Shaping a minibinder against a putative gamma-glutamylcyclotransferase

A site that mixes oily side chains, charged groups and exposed backbone poses a chemical problem. Covering nonpolar surface is favorable, but any polar group that loses its water needs a new partner. Our target, a putative gamma-glutamylcyclotransferase from Sordariomycetes, presents such a site. All structures and binding effects here are computed, and none is measured in a laboratory.

The target sequence is: MAASSQPRPLFVYGTLRALPLLAWALTGDATKISTVEAFVHPAKVSGYARYTVNYRDYPAVIKKDDHEVDGFILLLETKSQRKKLDDFEGDLYTPTAILATLDDGTTMEADIYLWGGDFEALSTEPWELDTFIKERLEDWLDLFEGMELVGESDTE

The starting binder, 64 residues long, is: PSAEERAFFERFIEVLRRNFERILAKTDDEGEREYIRQELQELVEEARERFERDEFKPEDYHHI

The two are predicted to dock like this:
């Protein structure tokens, strides 16, 4: 029987796909890419579309028929890791259950951070991970260097 | 707010400003450029008001 304390799988589709940012978010050290790669499983989710949030570096996902979003399923090990991400996303995004398709064709139930703000805040332009990595990632990592994300104790 | 908190806040605002500068550099239409400048000004003014009231939260302005 699997341990009941493990968090639900989490589908990420935006800036967390930049592995140095994922490493920082989960470990506090952006160089621990190999450590976080173990959690990452490429996947797709149908019935949703990803758009840039106006004048921001990050995207949002909304429900949209006939569209598909590529991303990663994160199989996190602890509720503390999950809470760190949930708290950083805040109230603007709502974790929502979805069915993801992995590269081998199997499916997995997961949570997605669904846009909870005004749709007028979304651009019609697609959000591009490569552009974020090349042009913006370093600024955000340099800024976050002094922050710590606070998780939840696994013994609570 | 403390001096260290103010230093972080000013760095945070500069990161946001650099994104708007990138967008402006790719935008030729003067009407669009004016909207972009107004959006940045309103964002910075709101963030600074929250900061001075000890209500500033980075997660209101960036998500992962």
């Amino acid at each position: 029987m699997a341990a009941s304390s493990q968090p639900r799988p989490l589908f990420v589709y935006g800036t967390l796909r930049a592995l140095p940012l994922l490493a920082w978010a989960l470990t506090g050290d952006a160089t621990k890419i190999s450590t976080v790669e173990a959690f990452v499983h490429p996947a797709k989710v149908s019935g949703y579309a990803r758009y840039t949030v106006n004048y921001r570096d990050y995207p949002a996902v909304i429900k949209k028929d006939d569209h598909e979003v590529d991303g990663f399923i994160l199989l996190l090990e602890t509720k503390s890791q999950r809470k760190k991400l949930d708290d950083f996303e805040g109230d603007l995004y709502t974790p929502t259950a979805i069915l993801a398709t992995l590269d081998d064709g199997t499916t997995m139930e997961a949570d997605i951070y669904l846009w909870g703000g005004d749709f007028e805040a979304l651009s019609t332009e697609p959000w591009e991970l490569d552009t974020f990595i090349k042009e913006r990632l370093e600024d955000w990592l340099d800024l976050f260097e002094g922050m710590e994300l606070v998780g939840e104790s696994d013994t609570e | 707010p403390s001096a260290e908190e103010r230093a972080f806040f000013e760095r945070f605002i500069e990161v946001l400003r650099r994104n708007f500068e990138r967008i402006l550099a790719k935008t030729d239409d003067e009407g669009e450029r004016e909207y972009i400048r107004q959006e940045l000004q309103e964002l910075v003014e709101e963030a600074r008001e929250r900061f001075e009231r000890d209500e500033f939260k980075p997660e209101d302005y960036h998500h992962i």

The binder meets the target with two helices and a C-terminal loop. Each variant swaps binder residues in the running best, initially the starting design, and only predicted improvements are carried forward.

We begin with phenylalanine 8 to tyrosine and arginine 22 to histidine, both in the first helix. Phe8 rests against target Leu143 and Met147, while Arg22 forms salt bridges with target Asp57 and Glu135, close to Arg136. The variant's affinity is estimated to be far lower than that of the running best. No reliable bound arrangement emerges, and we cannot assign the loss to either swap.

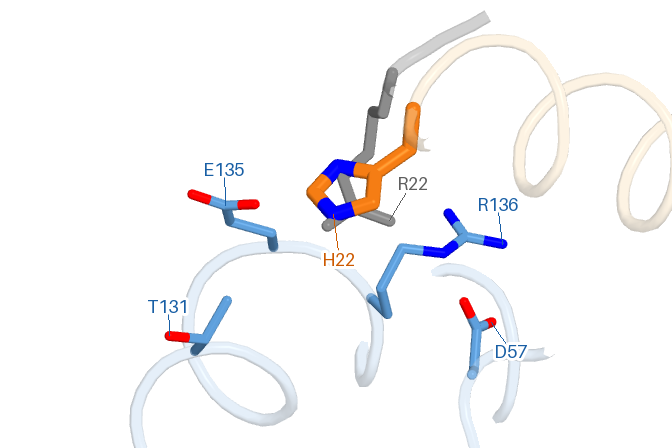
Arginine 22 to histidine, with the old side chain gray, the new one orange, and target Asp57, Glu135 and Arg136 blue. Throughout, dashed lines are the polar contacts of just the one model drawn; the text counts only contacts that most of the models share.

Consider asparagine 19 to tyrosine. In the first helix, Asn19 hydrogen-bonds to the backbone of target Tyr55 and touches Asp57 and Arg136. The swap is predicted to leave the binder much less able to bind. The model cannot place this variant with confidence, so there are no contacts to explain why.

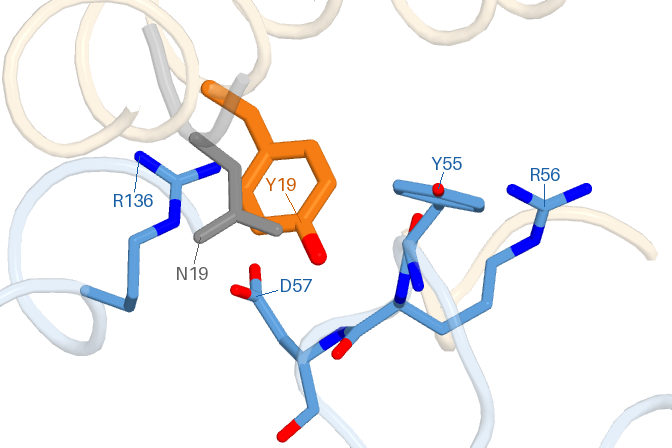
Asparagine 19 to tyrosine, beside target Tyr55, Arg56, Asp57 and Arg136.

In the terminal loop, take histidine 62 to phenylalanine. His62 lies among target Phe88, Trp140 and Phe144. Under this swap, computed affinity moves upward, and Phe62 joins the running best. The new ring meets target Trp140, Leu143 and Phe144, while binder Asn19 shifts its hydrogen bond to target Arg136. A hydrocarbon ring probably suits this oily patch because it has no polar nitrogens to strip of water.

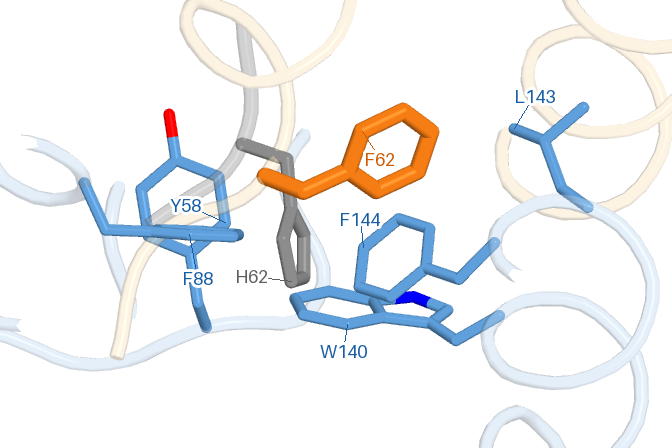
Histidine 62 to phenylalanine, among target Phe88, Trp140, Leu143 and Phe144.

Now combine leucine 43 to threonine with phenylalanine 62 to histidine. Leu43, in the second helix, leans on target Arg56, and Phe62 occupies the oily patch. By prediction, this is a much worse binder. His62 resumes its earlier contacts, and Thr43 scarcely reaches target Arg56. Undoing the previous gain likely explains part of the loss, and the shorter threonine may add to it.

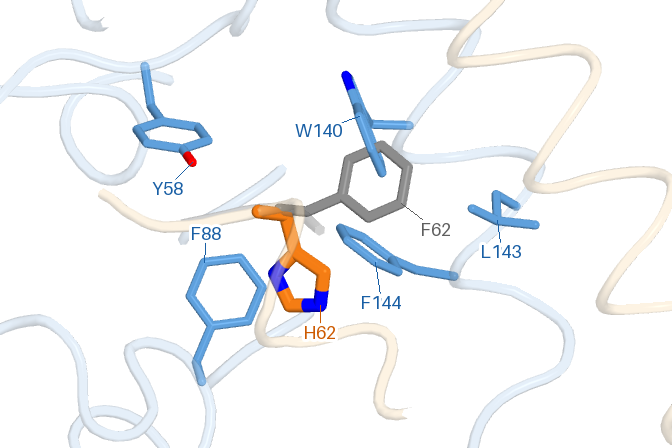
Phenylalanine 62 to histidine, among target Phe88, Trp140, Leu143 and Phe144.

Next is arginine 11 to leucine. From the first helix, Arg11 hydrogen-bonds to the backbone of target Asp142. The predicted verdict is no real gain or loss, so Arg11 stays. Leu11 settles against target Leu143, and this nonpolar contact may offset the missing hydrogen bond.

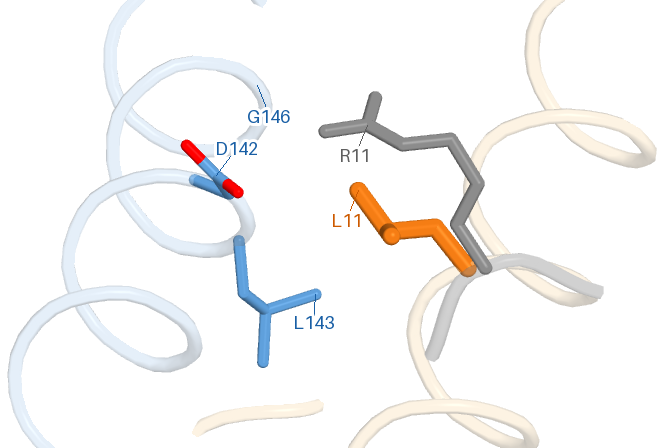
Arginine 11 to leucine, near target Asp142, Leu143 and Gly146.

Isoleucine 36 to tryptophan alters a second-helix residue that touches target Tyr55. Affinity is estimated to be lower than that of the running best. Trp36 reaches target Asn54 as well as Tyr55, but binder Tyr35 loses its own contact with Tyr55. The bulky indole may disturb its neighbor's fit.

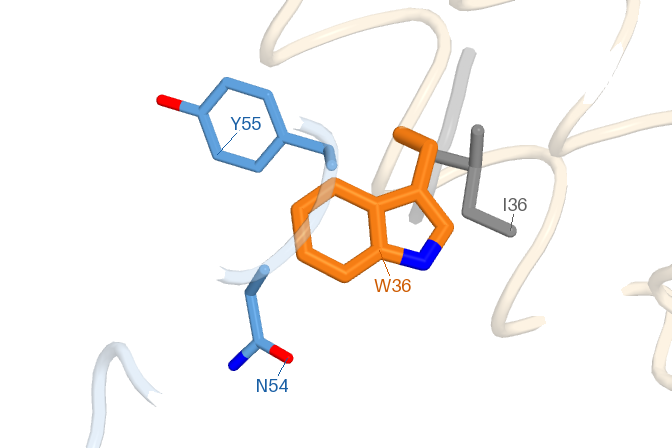
Isoleucine 36 to tryptophan, beside target Asn54 and Tyr55.

Take arginine 18 to lysine with glutamate 59 to isoleucine. Arg18, in the first helix, forms a salt bridge with target Asp139 near Arg136, and loop residue Glu59 touches target Phe88 and Val150. The variant is expected to be about as able to bind as before. Lys18 only grazes its partners, while Ile59 meets target Phe88 and Leu149. The effects may cancel, or both may be small.

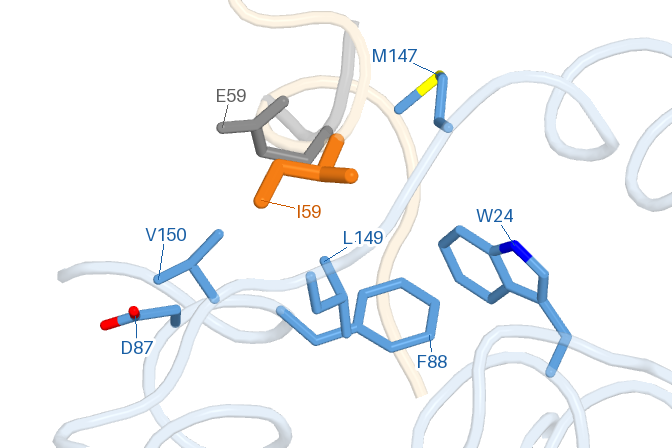
Glutamate 59 to isoleucine, near target Phe88, Leu149 and Val150.

Phenylalanine 8 to leucine replaces a ring that now lies against target Leu143, Gly146 and Met147. Under this swap, modelled affinity hardly moves. Leu8 gives up Leu143 but retains the others, suggesting that a smaller nonpolar side chain suffices.

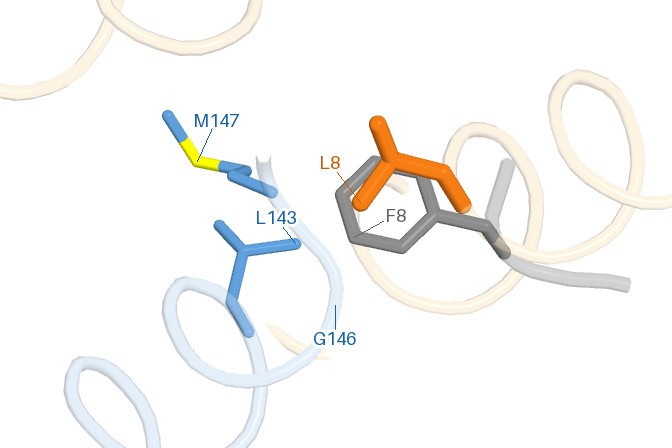
Phenylalanine 8 to leucine, beside target Leu143, Gly146 and Met147.

In the second helix, glutamate 39 to leucine changes another neighbor of target Tyr55. The computation suggests a neutral change. Leu39 touches the same tyrosine, so this contact probably does not depend on charge.

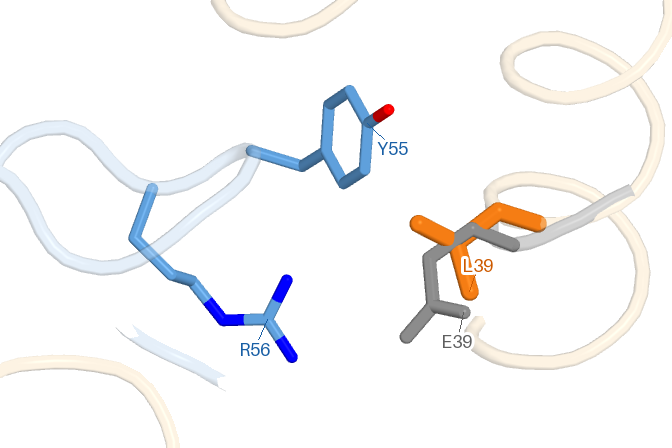
Glutamate 39 to leucine, beside target Tyr55 and Arg56.

Now pair arginine 22 to glutamine with leucine 43 to lysine. Arg22 forms a salt bridge with target Glu135 beside Arg136, and Leu43 contacts target Arg56. This variant is dropped, with far worse predicted binding. Gln22 hydrogen-bonds to the backbone of target Glu135, while Lys43 brings a positive charge close to target Arg56. Repulsion there is a plausible cause, although neither swap is isolated.

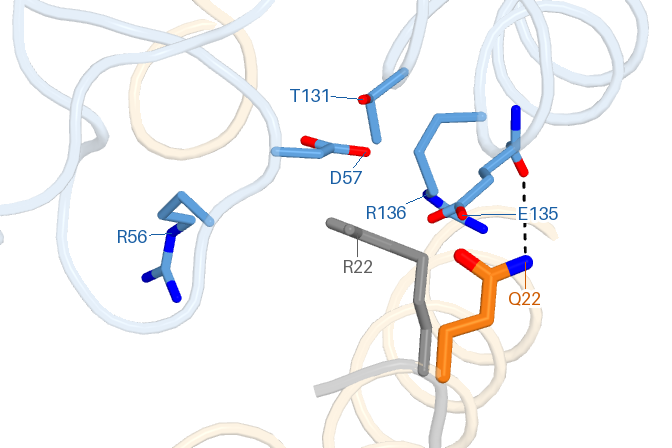
Arginine 22 to glutamine, near target Asp57, Glu135 and Arg136.

Consider arginine 22 to leucine with isoleucine 64 to glutamine. Arg22 again starts beside target Glu135 and Arg136. Ile64, at the chain's end, touches target Leu16, Leu85, Phe88 and Glu89, and its backbone hydrogen-bonds to Glu89. Affinity is estimated to be higher than that of the running best, and both swaps are carried forward.

Gln64 lies along target Val12, Tyr13, Gly14 and Leu16 and hydrogen-bonds to the backbone of Tyr13 and Gly14. Its own backbone bonds to that of target Thr15 and keeps the link to Glu89. Leu22 still touches target Glu135, losing the salt bridge but also the like charge beside Arg136. Satisfying exposed backbone with an amide and easing repulsion could both help, and we cannot divide the credit.

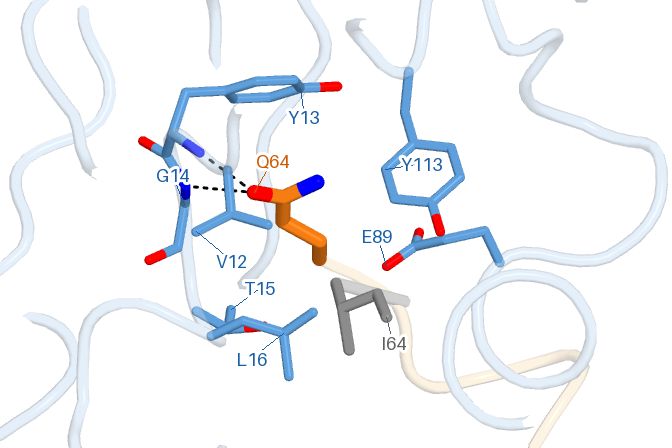
Isoleucine 64 to glutamine, beside target Val12, Tyr13, Gly14, Thr15, Leu16 and Glu89.

Tyrosine 61 to valine changes a loop residue that only brushes target Arg56 and Tyr58. The swap is predicted to leave the binder far less able to bind. Val61 contacts target Trp140, while binder Phe62 loses target Leu143 and binder Leu22 loses target Glu135. Tyrosine's light contacts do not explain so large an effect, but its ring may help hold the loop in shape.

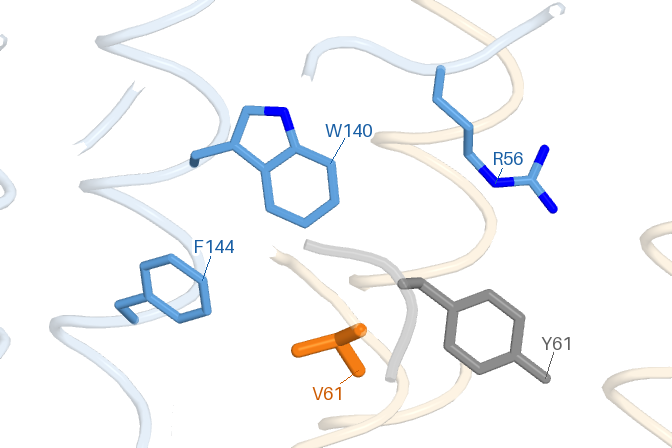
Tyrosine 61 to valine, near target Arg56, Trp140 and Phe144.

Next come asparagine 19 to phenylalanine and tyrosine 35 to histidine. Asn19 touches target Asp57 and hydrogen-bonds to Arg136, while Tyr35, in the second helix, rests on target Tyr55. Under these swaps, computed affinity stays about level. Phe19 spreads across target Tyr55, Arg56, Asp57 and Arg136, and His35 hydrogen-bonds to target Tyr55. Since a ring can fit at position 19, the earlier loss with tyrosine may reflect its hydroxyl or the different binder sequence around it.

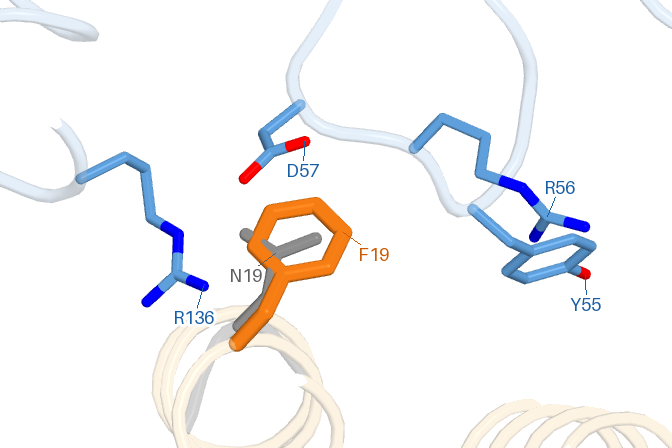
Asparagine 19 to phenylalanine, beside target Tyr55, Arg56, Asp57 and Arg136.

Arginine 50 to lysine affects a second-helix residue with no lasting target contact. This is probably a neutral change, by prediction. Lys50 also stays clear of the target and preserves the charge, which likely explains the result.

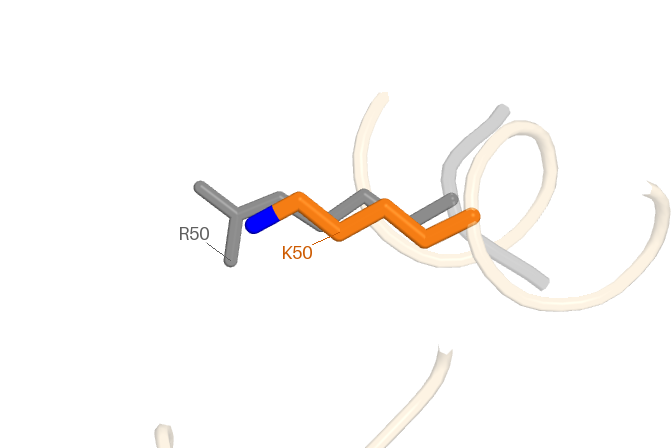
Arginine 50 to lysine, with no target residue near enough to show.

Now take tyrosine 35 to histidine alone, replacing the ring against target Tyr55. The modelled verdict is no clear gain or loss. His35 hydrogen-bonds to that tyrosine, apparently an even trade for the packing. This suggests that Phe19 is also roughly neutral in the paired variant.

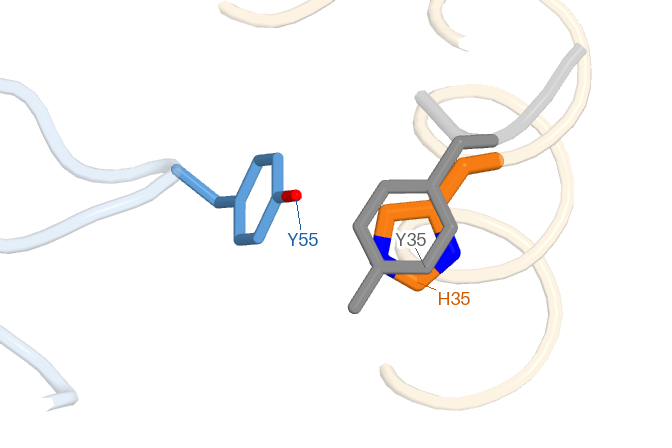
Tyrosine 35 to histidine, beside target Tyr55.

Glutamate 59 to asparagine alters a loop residue that now only skims target Asp87 and Phe88. Affinity is estimated to be close to that of the running best. Asn59 skims the same residues and Leu149, while binder Pro58 loses contact with target Met147. Position 59 seems too loosely engaged for its charge to matter much.

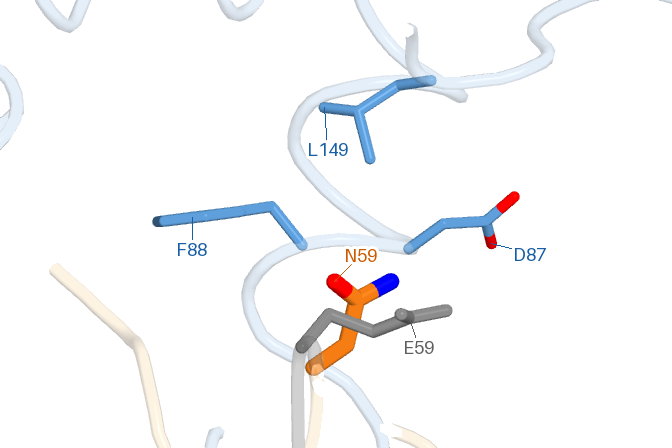
Glutamate 59 to asparagine, near target Asp87, Phe88 and Leu149.

Combine alanine 3 to proline with glutamate 59 to asparagine. Ala3 has no persistent target contact, and Glu59 lies at the fringe of target Asp87 and Phe88. The binder is expected to remain about as able to bind. Pro3 stays off the interface, and Asn59 behaves as before. Proline often disrupts helices, but is probably tolerated this near the start of one.

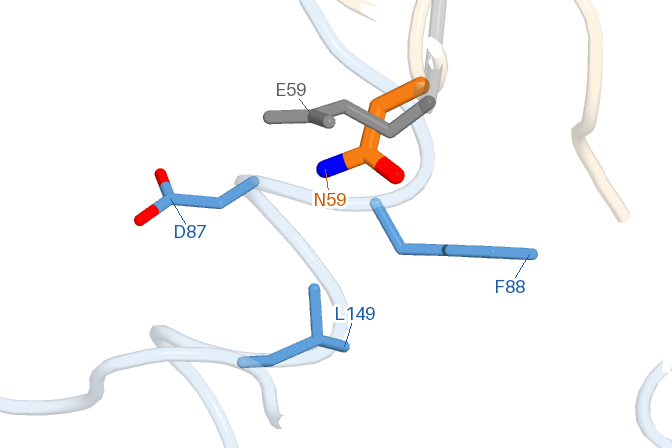
Glutamate 59 to asparagine in the paired variant, near target Asp87, Phe88 and Leu149.

Consider lysine 26 to glutamine with glutamate 39 to alanine. Lys26, in the first helix, forms a salt bridge with target Glu135, and Glu39 touches target Tyr55. Under these swaps, predicted affinity barely moves. Gln26 has no regular partner, while Ala39 still reaches the tyrosine. The salt bridge may be worth little, as is common where water competes for the charges.

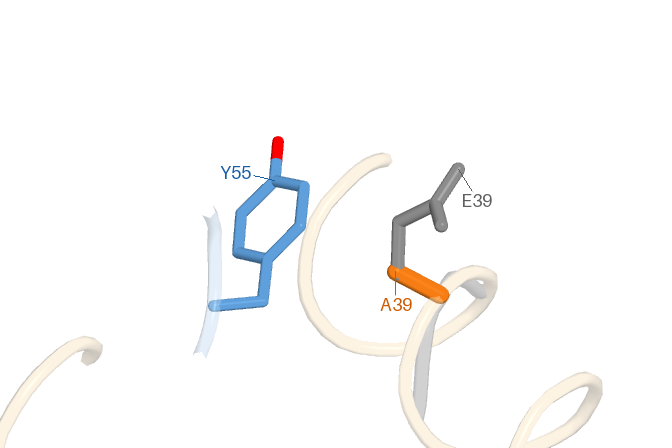
Glutamate 39 to alanine, beside target Tyr55.

The overall best carries histidine 62 to phenylalanine, arginine 22 to leucine and isoleucine 64 to glutamine. It is predicted to bind far better than the start, with a confidently modelled interface.

Its sequence is: PSAEERAFFERFIEVLRRNFELILAKTDDEGEREYIRQELQELVEEARERFERDEFKPEDYFHQ

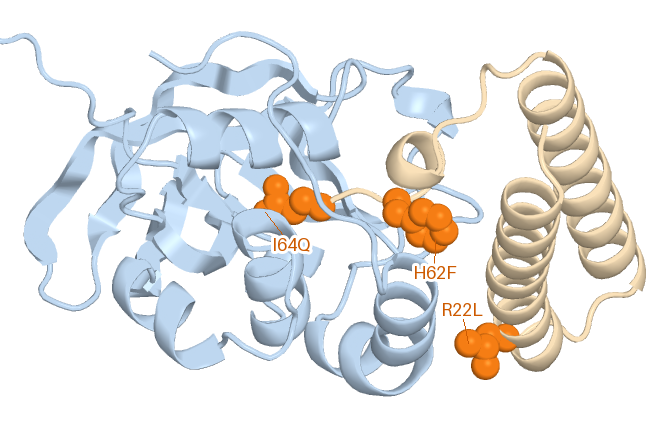
The final complex, with the target pale blue, the binder pale orange, and side chains that differ from the start as orange spheres.

What does this target want? In the binder's terminal loop, the predictions favor a nonpolar ring at 62 against target Trp140, Leu143 and Phe144, with tyrosine retained at 61. They favor glutamine at 64, bonding to the target backbone at Tyr13 and Gly14, together with leucine at 22. Binder His63 touches target Tyr58, Glu89 and Tyr93, binder Phe12 and Val15 cover target Leu143, and binder Phe20 and Ile23 meet target Tyr55, although no swap tests these positions.

Along the helices, the predictions favor isoleucine over tryptophan at 36 and asparagine over tyrosine at 19, where phenylalanine appears tolerated. Paired swaps suggest keeping leucine at 43, avoiding a short polar or positively charged side chain beside target Arg56, and also avoiding Tyr8 combined with His22. Binder positions 8, 11, 35, 39 and 59 each accept an alternative with little predicted change, so the modelled preference is to preserve the fit of the terminal loop and the packing around target Tyr55 and Arg56 while allowing some freedom at their edges.